# Minibinder design against the Holliday junction resolvase RecU

The binder covers a largely helical surface of bacterial RecU. One target helix presents a leucine and two tyrosines beside a row of charged side chains, and a nearby loop extends the site. The 78-residue minibinder meets this surface mainly with its first two helices and the loops flanking the first. The structures and binding effects described here are all predictions, and none of these binders has been made or tested.

Target sequence: MQRTHRPTSNKKDPMKQYQGAVSRAQGKHFEEYIDLSLRYYEQRGEAVVEKTPEPMRPTKDLGNGKFIAYYEKAAQPDYKGTLKGGRAVVFEAKYTHSAQMEQSRVTREQAARLDDHLAAGAMCFVVAGFGNGDVFRIPWEVWRDMKTHFGHKYATPEELEDYKVPLGRNGVLLLLD

Starting binder sequence: MSRFFRSRALRELSPEMLALLGELYQQFIGENPEFDDAFSEYIKAERALRRNPDDPELQARYARAQARLERVMRRLSR

In silico complex, binder last:
């Protein structure tokens, strides 16, 4: 019955509106920030990791299957690459404005692909961003068995503290350290 | 890749720009819509150019994105 104990609805509080706008911008640009951070590794010769290209999405009418062709993408991990030394890296990137990150944010199809890559020896994980700016690198084994690790099928920043991604001195995410 | 392309920054973020963008993202994302837009366009233009590095239109897009971002950074560095 208890409303959360905010002193009032803070929707009109200037600081809350400001923080909400920052969180929305961080979500909108989250993958661009990951891309920037991955370039850091590439320029140092430490990894080459790229976002999987967007599947072709047909806005044009090809006669029939235009709407069908726009998707099969859900079965592909978002990012794939190779670490110096040859080990494959495969990961998904997920952002939430919520206080918790749901396991279901990685679909069954994406999970199956991550399972296959993990079994083949790839370094597999989920990069999870939250509205407070925290970013976590969660091993795929931990995400996959989230209920075993956290007692429920979601995770909070507090529960993920051991997986927190540090920032480099130049403000990039140290995703692959 | 020839050093000519590298010196023009047509296919790669320079190490200096990459470091600066990381810092500016931390400081300004969500706090300045003009920065947000310039940052996003710069990253998208760089990605497009990497895929087609000899395309003159993508080279021009990247140059405009870089110039726009530099103007925003000068304004923000007061």
């Amino acid at each position: 019955m208890q409303r959360t104990h905010r002193p009032t609805s803070n929707k009109k509080d200037p600081m809350k509106q400001y923080q909400g706008a920052v969180s929305r911008a961080q979500g909108k640009h989250f993958e661009e920030y990951i891309d920037l951070s991955l370039r850091y590794y590439e320029q140092r010769g430490e990894a080459v990791v790229e976002k999987t290209p967007e599947p072709m999405r047909p806005t044009k009418d090809l006669g029939n299957g235009k709407f069908i062709a726009y998707y099969e993408k859900a079965a592909q991990p978002d990012y794939k690459g190779t670490l110096k030394g040859g080990r494959a890296v495969v990961f998904e990137a997920k952002y939430t404005h919520s206080a918790q990150m749901e396991q279901s944010r990685v679909t069954r199809e994406q999970a199956a692909r991550l399972d296959d890559h993990l079994a083949a020896g790839a370094m597999c994980f989920v990069v999870a961003g939250f509205g407070n700016g925290d970013v976590f690198r969660i091993p795929w084994e931990v995400w996959r068995d989230m209920k075993t690790h956290f007692g429920h099928k979601y995770a909070t920043p507090e529960e993920l503290e051991d997986y927190k991604v540090p920032l480099g001195r130049n403000g990039v995410l140290l995703l692959l350290d | 890749m020839s050093r000519f392309f590298r010196s023009r920054a047509l296919r790669e973020l320079s190490p200096e720009m990459l470091a600066l963008l990381g810092e500016l993202y931390q400081q300004f994302i969500g706090e300045n819509p003009e920065f947000d837009d310039a940052f996003s366009e710069y990253i998208k233009a760089e990605r497009a150019l990497r895929r087609n590095p000899d395309d003159p239109e993508l080279q021009a897009r990247y140059a405009r994105a870089q110039a726009r971002l530099e103007r925003v950074m000068r304004r923000l560095s007061r």

Each variant is built on the current lead and compared with it, beginning with the starting binder. Changes always refer to binder residues.

## 1. Y25W

Y25, in binder helix 1, rests against target Y33, and this change enlarges its ring system. The variant comes out far behind in the prediction and has no reliable placement on RecU, so its new contacts are unknown. Tryptophan may be too bulky for the space beside target Y33.

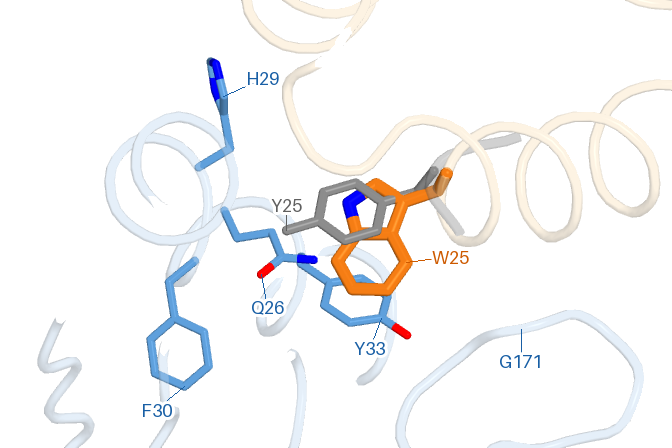
Y25W laid onto the lead's pose near target H29 and Y33, with the old side chain gray, the new one orange and target residues blue. Here and below, any dashes link polar atoms that lie close in one sampled model; the text goes by what most predictions agree on, which may be fewer bonds.

## 2. G22A/D36A/E46D/A60E

In the binder, G22 of helix 1 grazes target L36 and N170 to V172, while D36 of helix 2 brushes target A25 and H29. E46, also in helix 2, lies against target R39 and forms a salt bridge with it. A60, in binder helix 3, makes no lasting target contact.

The modelled interface deteriorates. Binder A22 now sits against target G171, A36 still brushes target H29, D46 keeps the salt bridge, and E60 finds no steady partner. Elsewhere, binder Y25 gains contact with target H29, but binder Q26 and R50 lose their packing against target G171 and R39, respectively. The new methyl at position 22 may displace binder Q26 from the target loop, though no single change can be blamed.

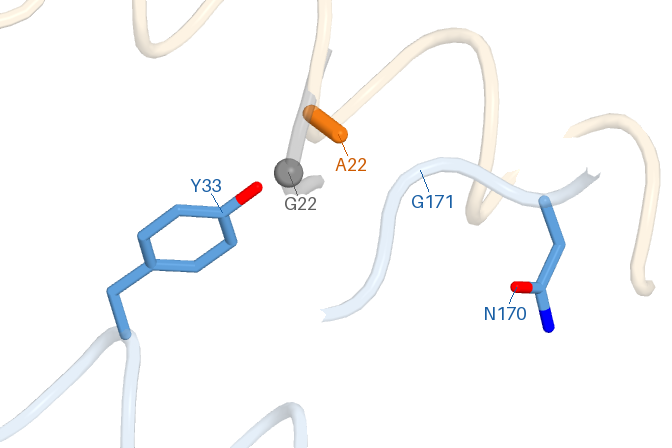
G22A beside target Y33, N170 and G171, with the old binder laid onto the new pose.

## 3. L13T

Binder L13, in the loop before helix 1, hydrogen-bonds through its backbone to target Q43. Threonine here is predicted to impair binding severely, and no dependable pose emerges. A backbone contact does not explain this, since threonine offers the same backbone groups. The leucine side chain may help hold the loop in shape.

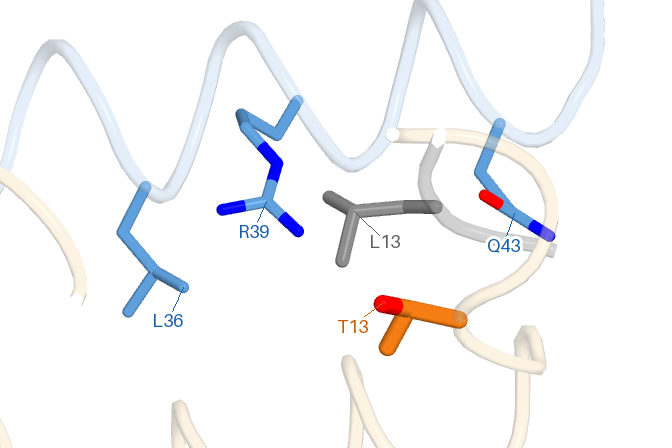
L13T with target L36, R39 and Q43.

## 4. L18W

L18 extends from binder helix 1 onto the nonpolar patch formed by target L36 and Y40. Replacing it with tryptophan is expected to hurt badly. The binder's position becomes uncertain, plausibly because a large, rigid indole cannot fit between the closely packed helices.

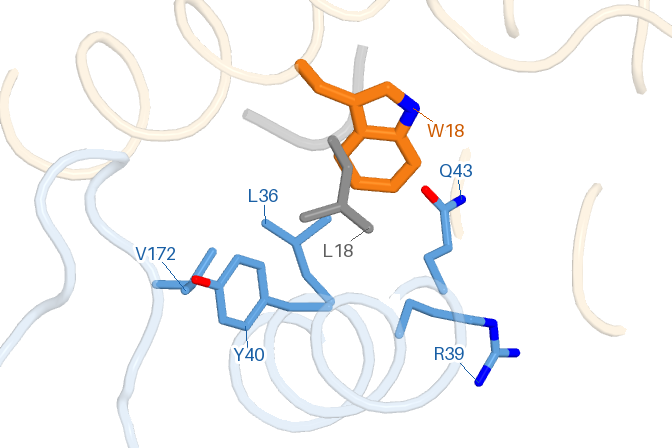
L18W superimposed on the lead's pose, among target L36, Y40 and V172.

## 5. Y25L

This change puts a smaller, aliphatic side chain where binder Y25 meets target Y33. It is predicted to destabilize the complex greatly, leaving no trustworthy contacts to inspect. Since tryptophan also fares poorly, the position seems to depend on tyrosine's particular size and shape, which hydrophobicity alone cannot replace.

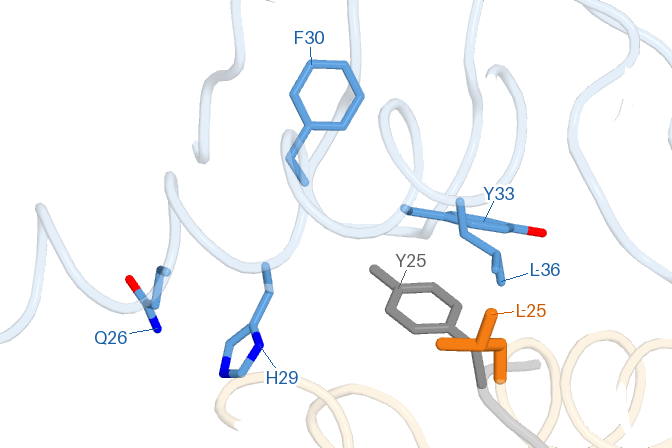
Y25L near target H29, Y33 and L36.

## 6. R47A

R47, in binder helix 2, forms a salt bridge with target D35. Trimmed to alanine, it yields a variant that comes out far behind in the prediction, with no well-defined binding mode. Alanine has neither the reach nor the charge to pair with aspartate, which suggests that this bridge helps anchor the helix.

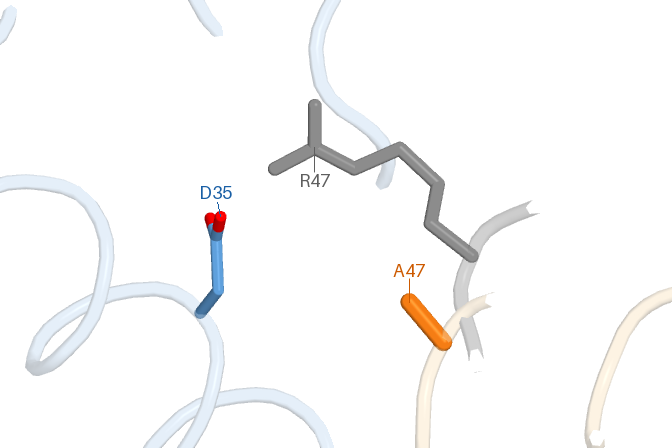
R47A opposite target D35.

## 7. L18F

Phenylalanine replaces the binder leucine that touches target L36 and Y40. The modelled interface deteriorates sharply, and the binder cannot be placed with confidence. Both aromatic replacements now point the same way: this patch probably suits leucine's compact, branched shape better than a broad, flat ring.

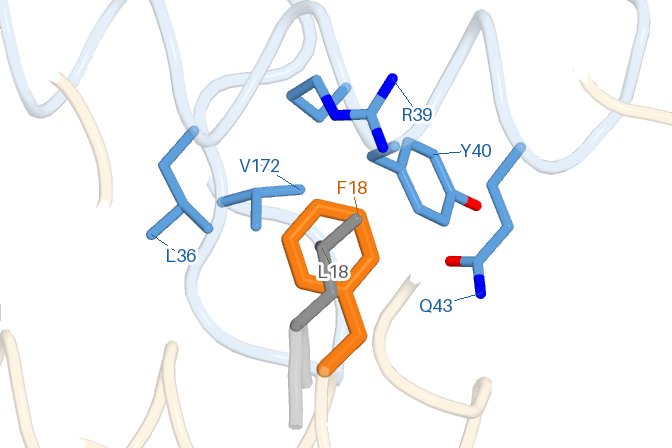
L18F with target L36, R39, Y40 and V172.

## 8. P15D

Binder P15 sits at the start of helix 1, against target Q43. Aspartate is predicted to impair binding heavily, and the variant has no settled pose. Although aspartate often suits the first turn of a helix, here it may bring a charge into a spot that prefers nonpolar contact.

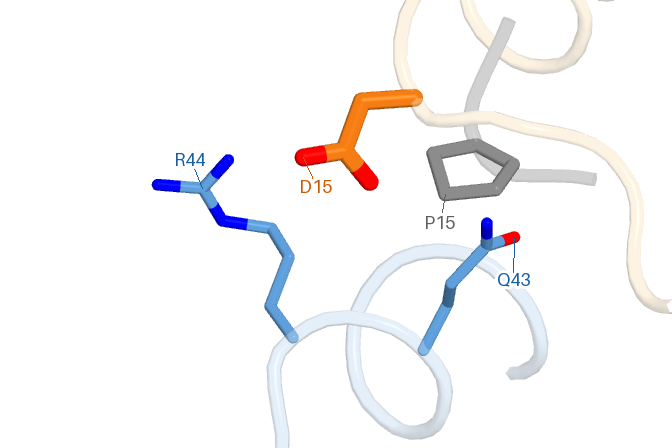
P15D next to target Q43 and R44.

## 9. S40K

The hydroxyl-bearing S40 of binder helix 2 hydrogen-bonds to target E32. With lysine in its place, the complex is predicted to be strongly destabilized, and no credible arrangement is found. Lysine could pair with glutamate in principle, but it is probably too long for a gap that serine already spans.

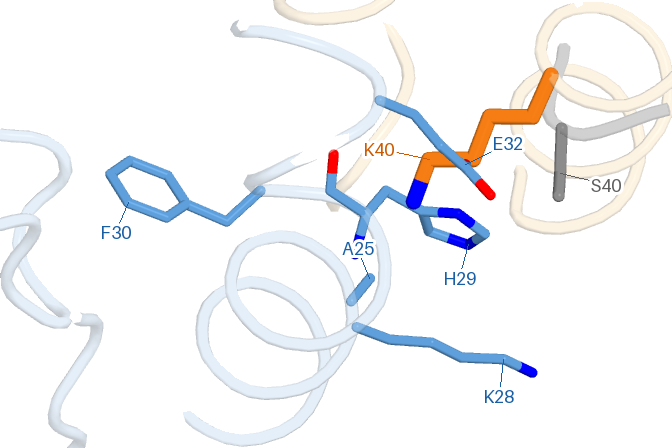
S40K overlaid on the lead's pose, near target K28, H29 and E32.

## 10. E46Y

Binder E46 lies along target R39 and pairs with its charge. A change to tyrosine is expected to hurt greatly, and the resulting pose is too uncertain to read. An aromatic ring can stack against arginine, but that apparently does not compensate for giving up the salt bridge.

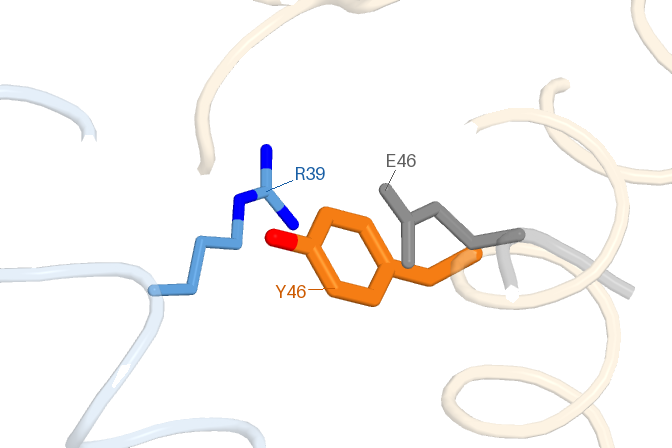
E46Y facing target R39.

## 11. P15R/L18F/Y25L/I29G

These changes run along binder helix 1 and into the following loop. P15 contacts target Q43, L18 meets target L36 and Y40, Y25 meets target Y33, and I29 rests on target H29.

The variant falls far behind in the prediction and lacks a reliable pose. L18F and Y25L each do the same alone and could account for the result, so it says little about P15R or I29G.

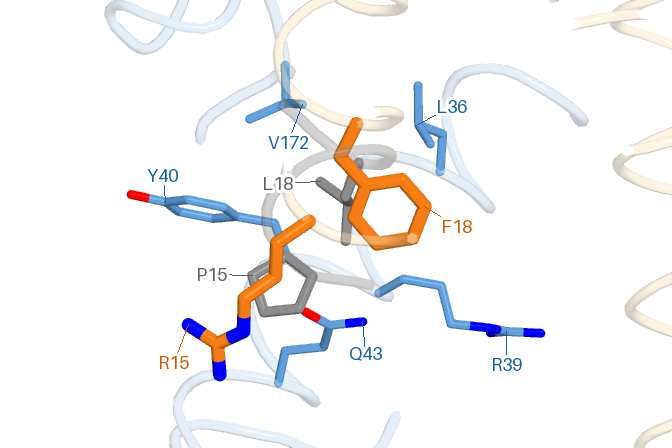
L18F and P15R laid onto the lead's pose, with target L36, Y40 and Q43.

## 12. P15Q/A19H/Q26N/E31R

In binder helix 1, P15 touches target Q43 and A19 just reaches target N170, while Q26 hydrogen-bonds to target Y33 and lies against target L167 and G171. Binder E31, in the following loop, both contacts and hydrogen-bonds to target Y18.

Together the changes are predicted to impair binding severely, with no clear placement remaining. Shortening binder Q26 and reversing the charge of binder E31 could each break a hydrogen bond, but the four effects cannot be separated.

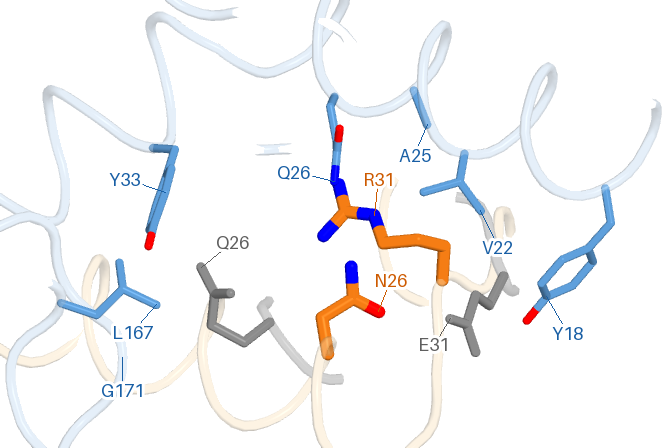
Q26N and E31R superimposed on the lead's pose, with target Y18, Y33, L167 and G171.

## 13. P15V

Valine replaces binder P15, whose only steady partner is target Q43. The variant comes out far ahead in the prediction and becomes the current lead.

V15 keeps the contact with target Q43 and adds target Y40 and R44. Its small, branched side chain probably fits against the tyrosine ring and the aliphatic stretches of the other two residues, extending the nonpolar patch next to binder L18. That reading also fits the poor result with aspartate.

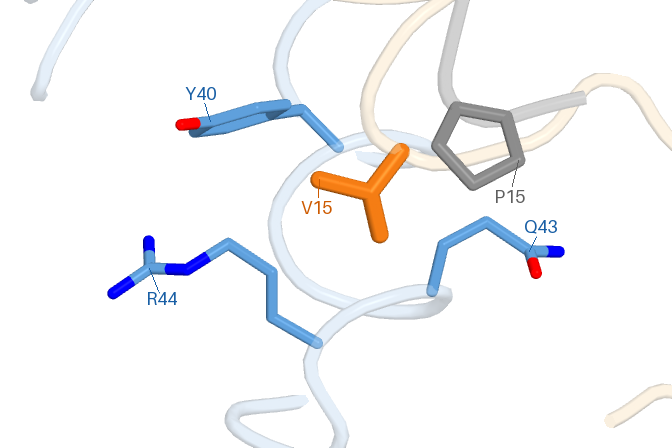
P15V among target Y40, Q43 and R44.

## 14. E31V/F39Y/E46Y/R47H

In the lead, which now carries V15, binder E31 hydrogen-bonds to target Y18. Along binder helix 2, F39 lies against target E32 and L36, E46 pairs with target R39, and R47 pairs with target D35 while sitting near the like charge of target K51.

The modelled interface deteriorates drastically, and no new contacts can be assigned. Both salt bridges are probably lost, in keeping with the earlier results for E46Y and R47A. The contributions of E31V and F39Y remain unknown.

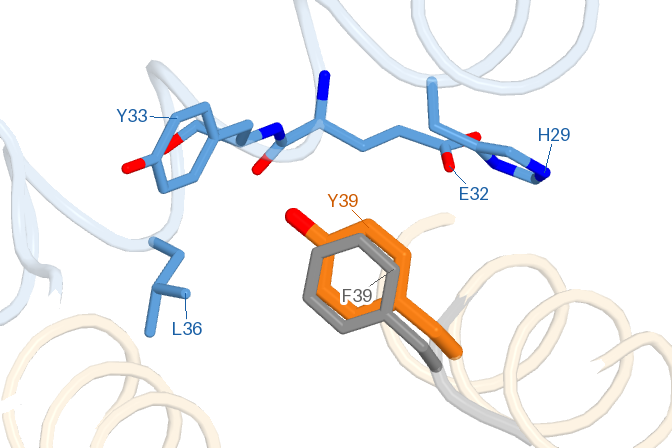
F39Y overlaid on the lead's pose, beside target H29, E32, Y33 and L36.

## 15. E12P/E23Q/E46D/N52R

Binder loop residue E12 touches and hydrogen-bonds to target Q43, but lies near the like-charged target E42. E23, in binder helix 1, rests against target N170, and their backbones share a hydrogen bond. Binder E46 lies along and pairs with target R39, while binder N52, in a loop, has no steady target partner.

This combination is predicted to stabilize the complex, and all four changes join V15 in the current lead. P12 still touches target Q43, without the hydrogen bond, and Q23 retains both interactions with target N170. D46 keeps the salt bridge but not the packing, R52 makes no lasting contact, and binder Q26 loses touch with target L167.

Removing the repulsion from target E42 is a plausible cause, and proline may also stiffen the loop, but no change is isolated. E46D also appears in variant 2, with the opposite outcome, so its own effect is unclear.

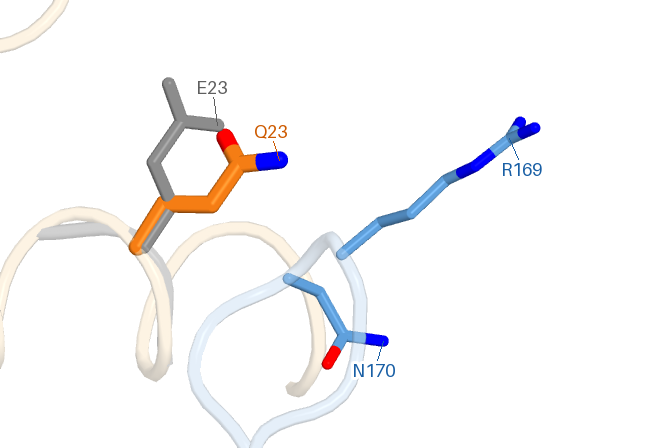
E23Q alongside target R169 and N170.

## 16. G30S

G30, in the loop between binder helices 1 and 2, makes only glancing contact with target V22 and A25. Serine is expected to hurt considerably, and the binder loses its well-defined placement. Such light contacts do not explain so large an effect. The loop may need backbone angles that favor glycine, or may pass too close to the target to admit a side chain.

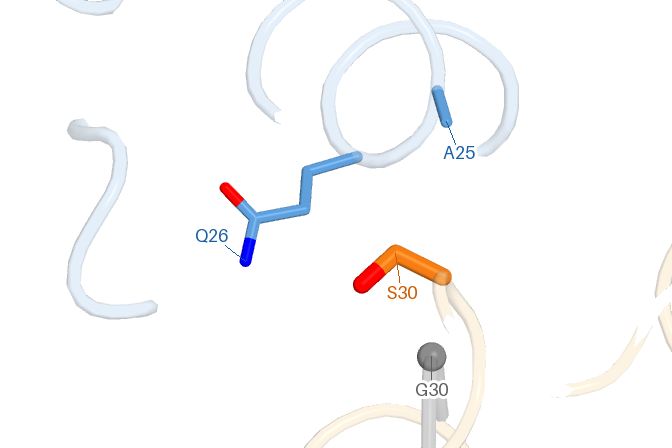
G30S near target A25 and Q26.

## 17. A19R

In the current lead, A19 of binder helix 1 sits against target N170. Arginine here is predicted to impair binding greatly, so the lead is unchanged.

R19 still touches target N170, and binder Y25 gains a hydrogen bond to the backbone of target H29. However, binder Q23 loses both its packing and its backbone hydrogen bond with target N170, and binder Q26 loses contact with target G171. The long side chain likely pushes the target loop away from helix 1.

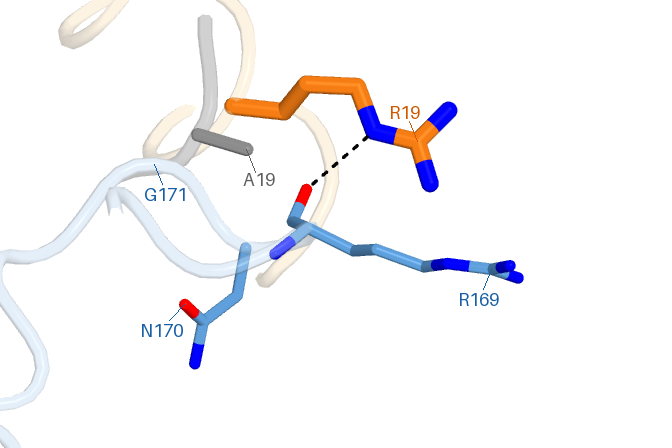
A19R beside target R169, N170 and G171, with the old binder laid onto the new pose.

## The resulting design

The best design is variant 15, which carries E12P/P15V/E23Q/E46D/N52R. It comes out far ahead of the starting binder in the prediction, and its interface is modelled with confidence.

Final binder sequence: MSRFFRSRALRPLSVEMLALLGQLYQQFIGENPEFDDAFSEYIKADRALRRRPDDPELQARYARAQARLERVMRRLSR

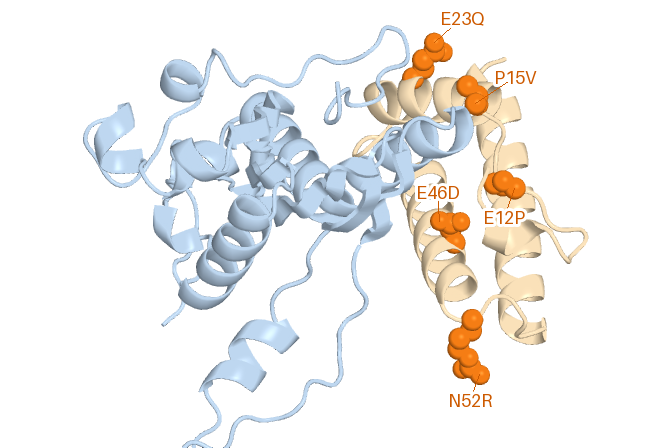
The whole final complex, with the target pale blue, the binder pale orange and side chains that differ from the start as orange spheres.

## What RecU wants from a binder

The predictions favor a closely fitted nonpolar center. Binder V15, L18, L21 and F39 cover the stretch around target L36 and Y40, while binder Y25 and Q26 meet target Y33. Valine at binder position 15 is the only single change with a predicted gain. Position 18 prefers leucine to aromatic rings, and position 25 prefers tyrosine to tryptophan or leucine.

Along binder helix 2, they favor matched polar partners: a short hydrogen-bonding residue at 40 for target E32, an acid at 46 for target R39, and arginine at 47 for target D35. An uncharged residue at binder position 12, near target E42, may also help, though that evidence comes from a combined change.

At the edges, the predictions favor keeping binder L13 and G30 in their loops, and a small residue at 19 so that the backbone at 23 can reach target N170. The changes to avoid are extra bulk in tight spots, aspartate at binder position 15, and removal of the charges at 46 and 47.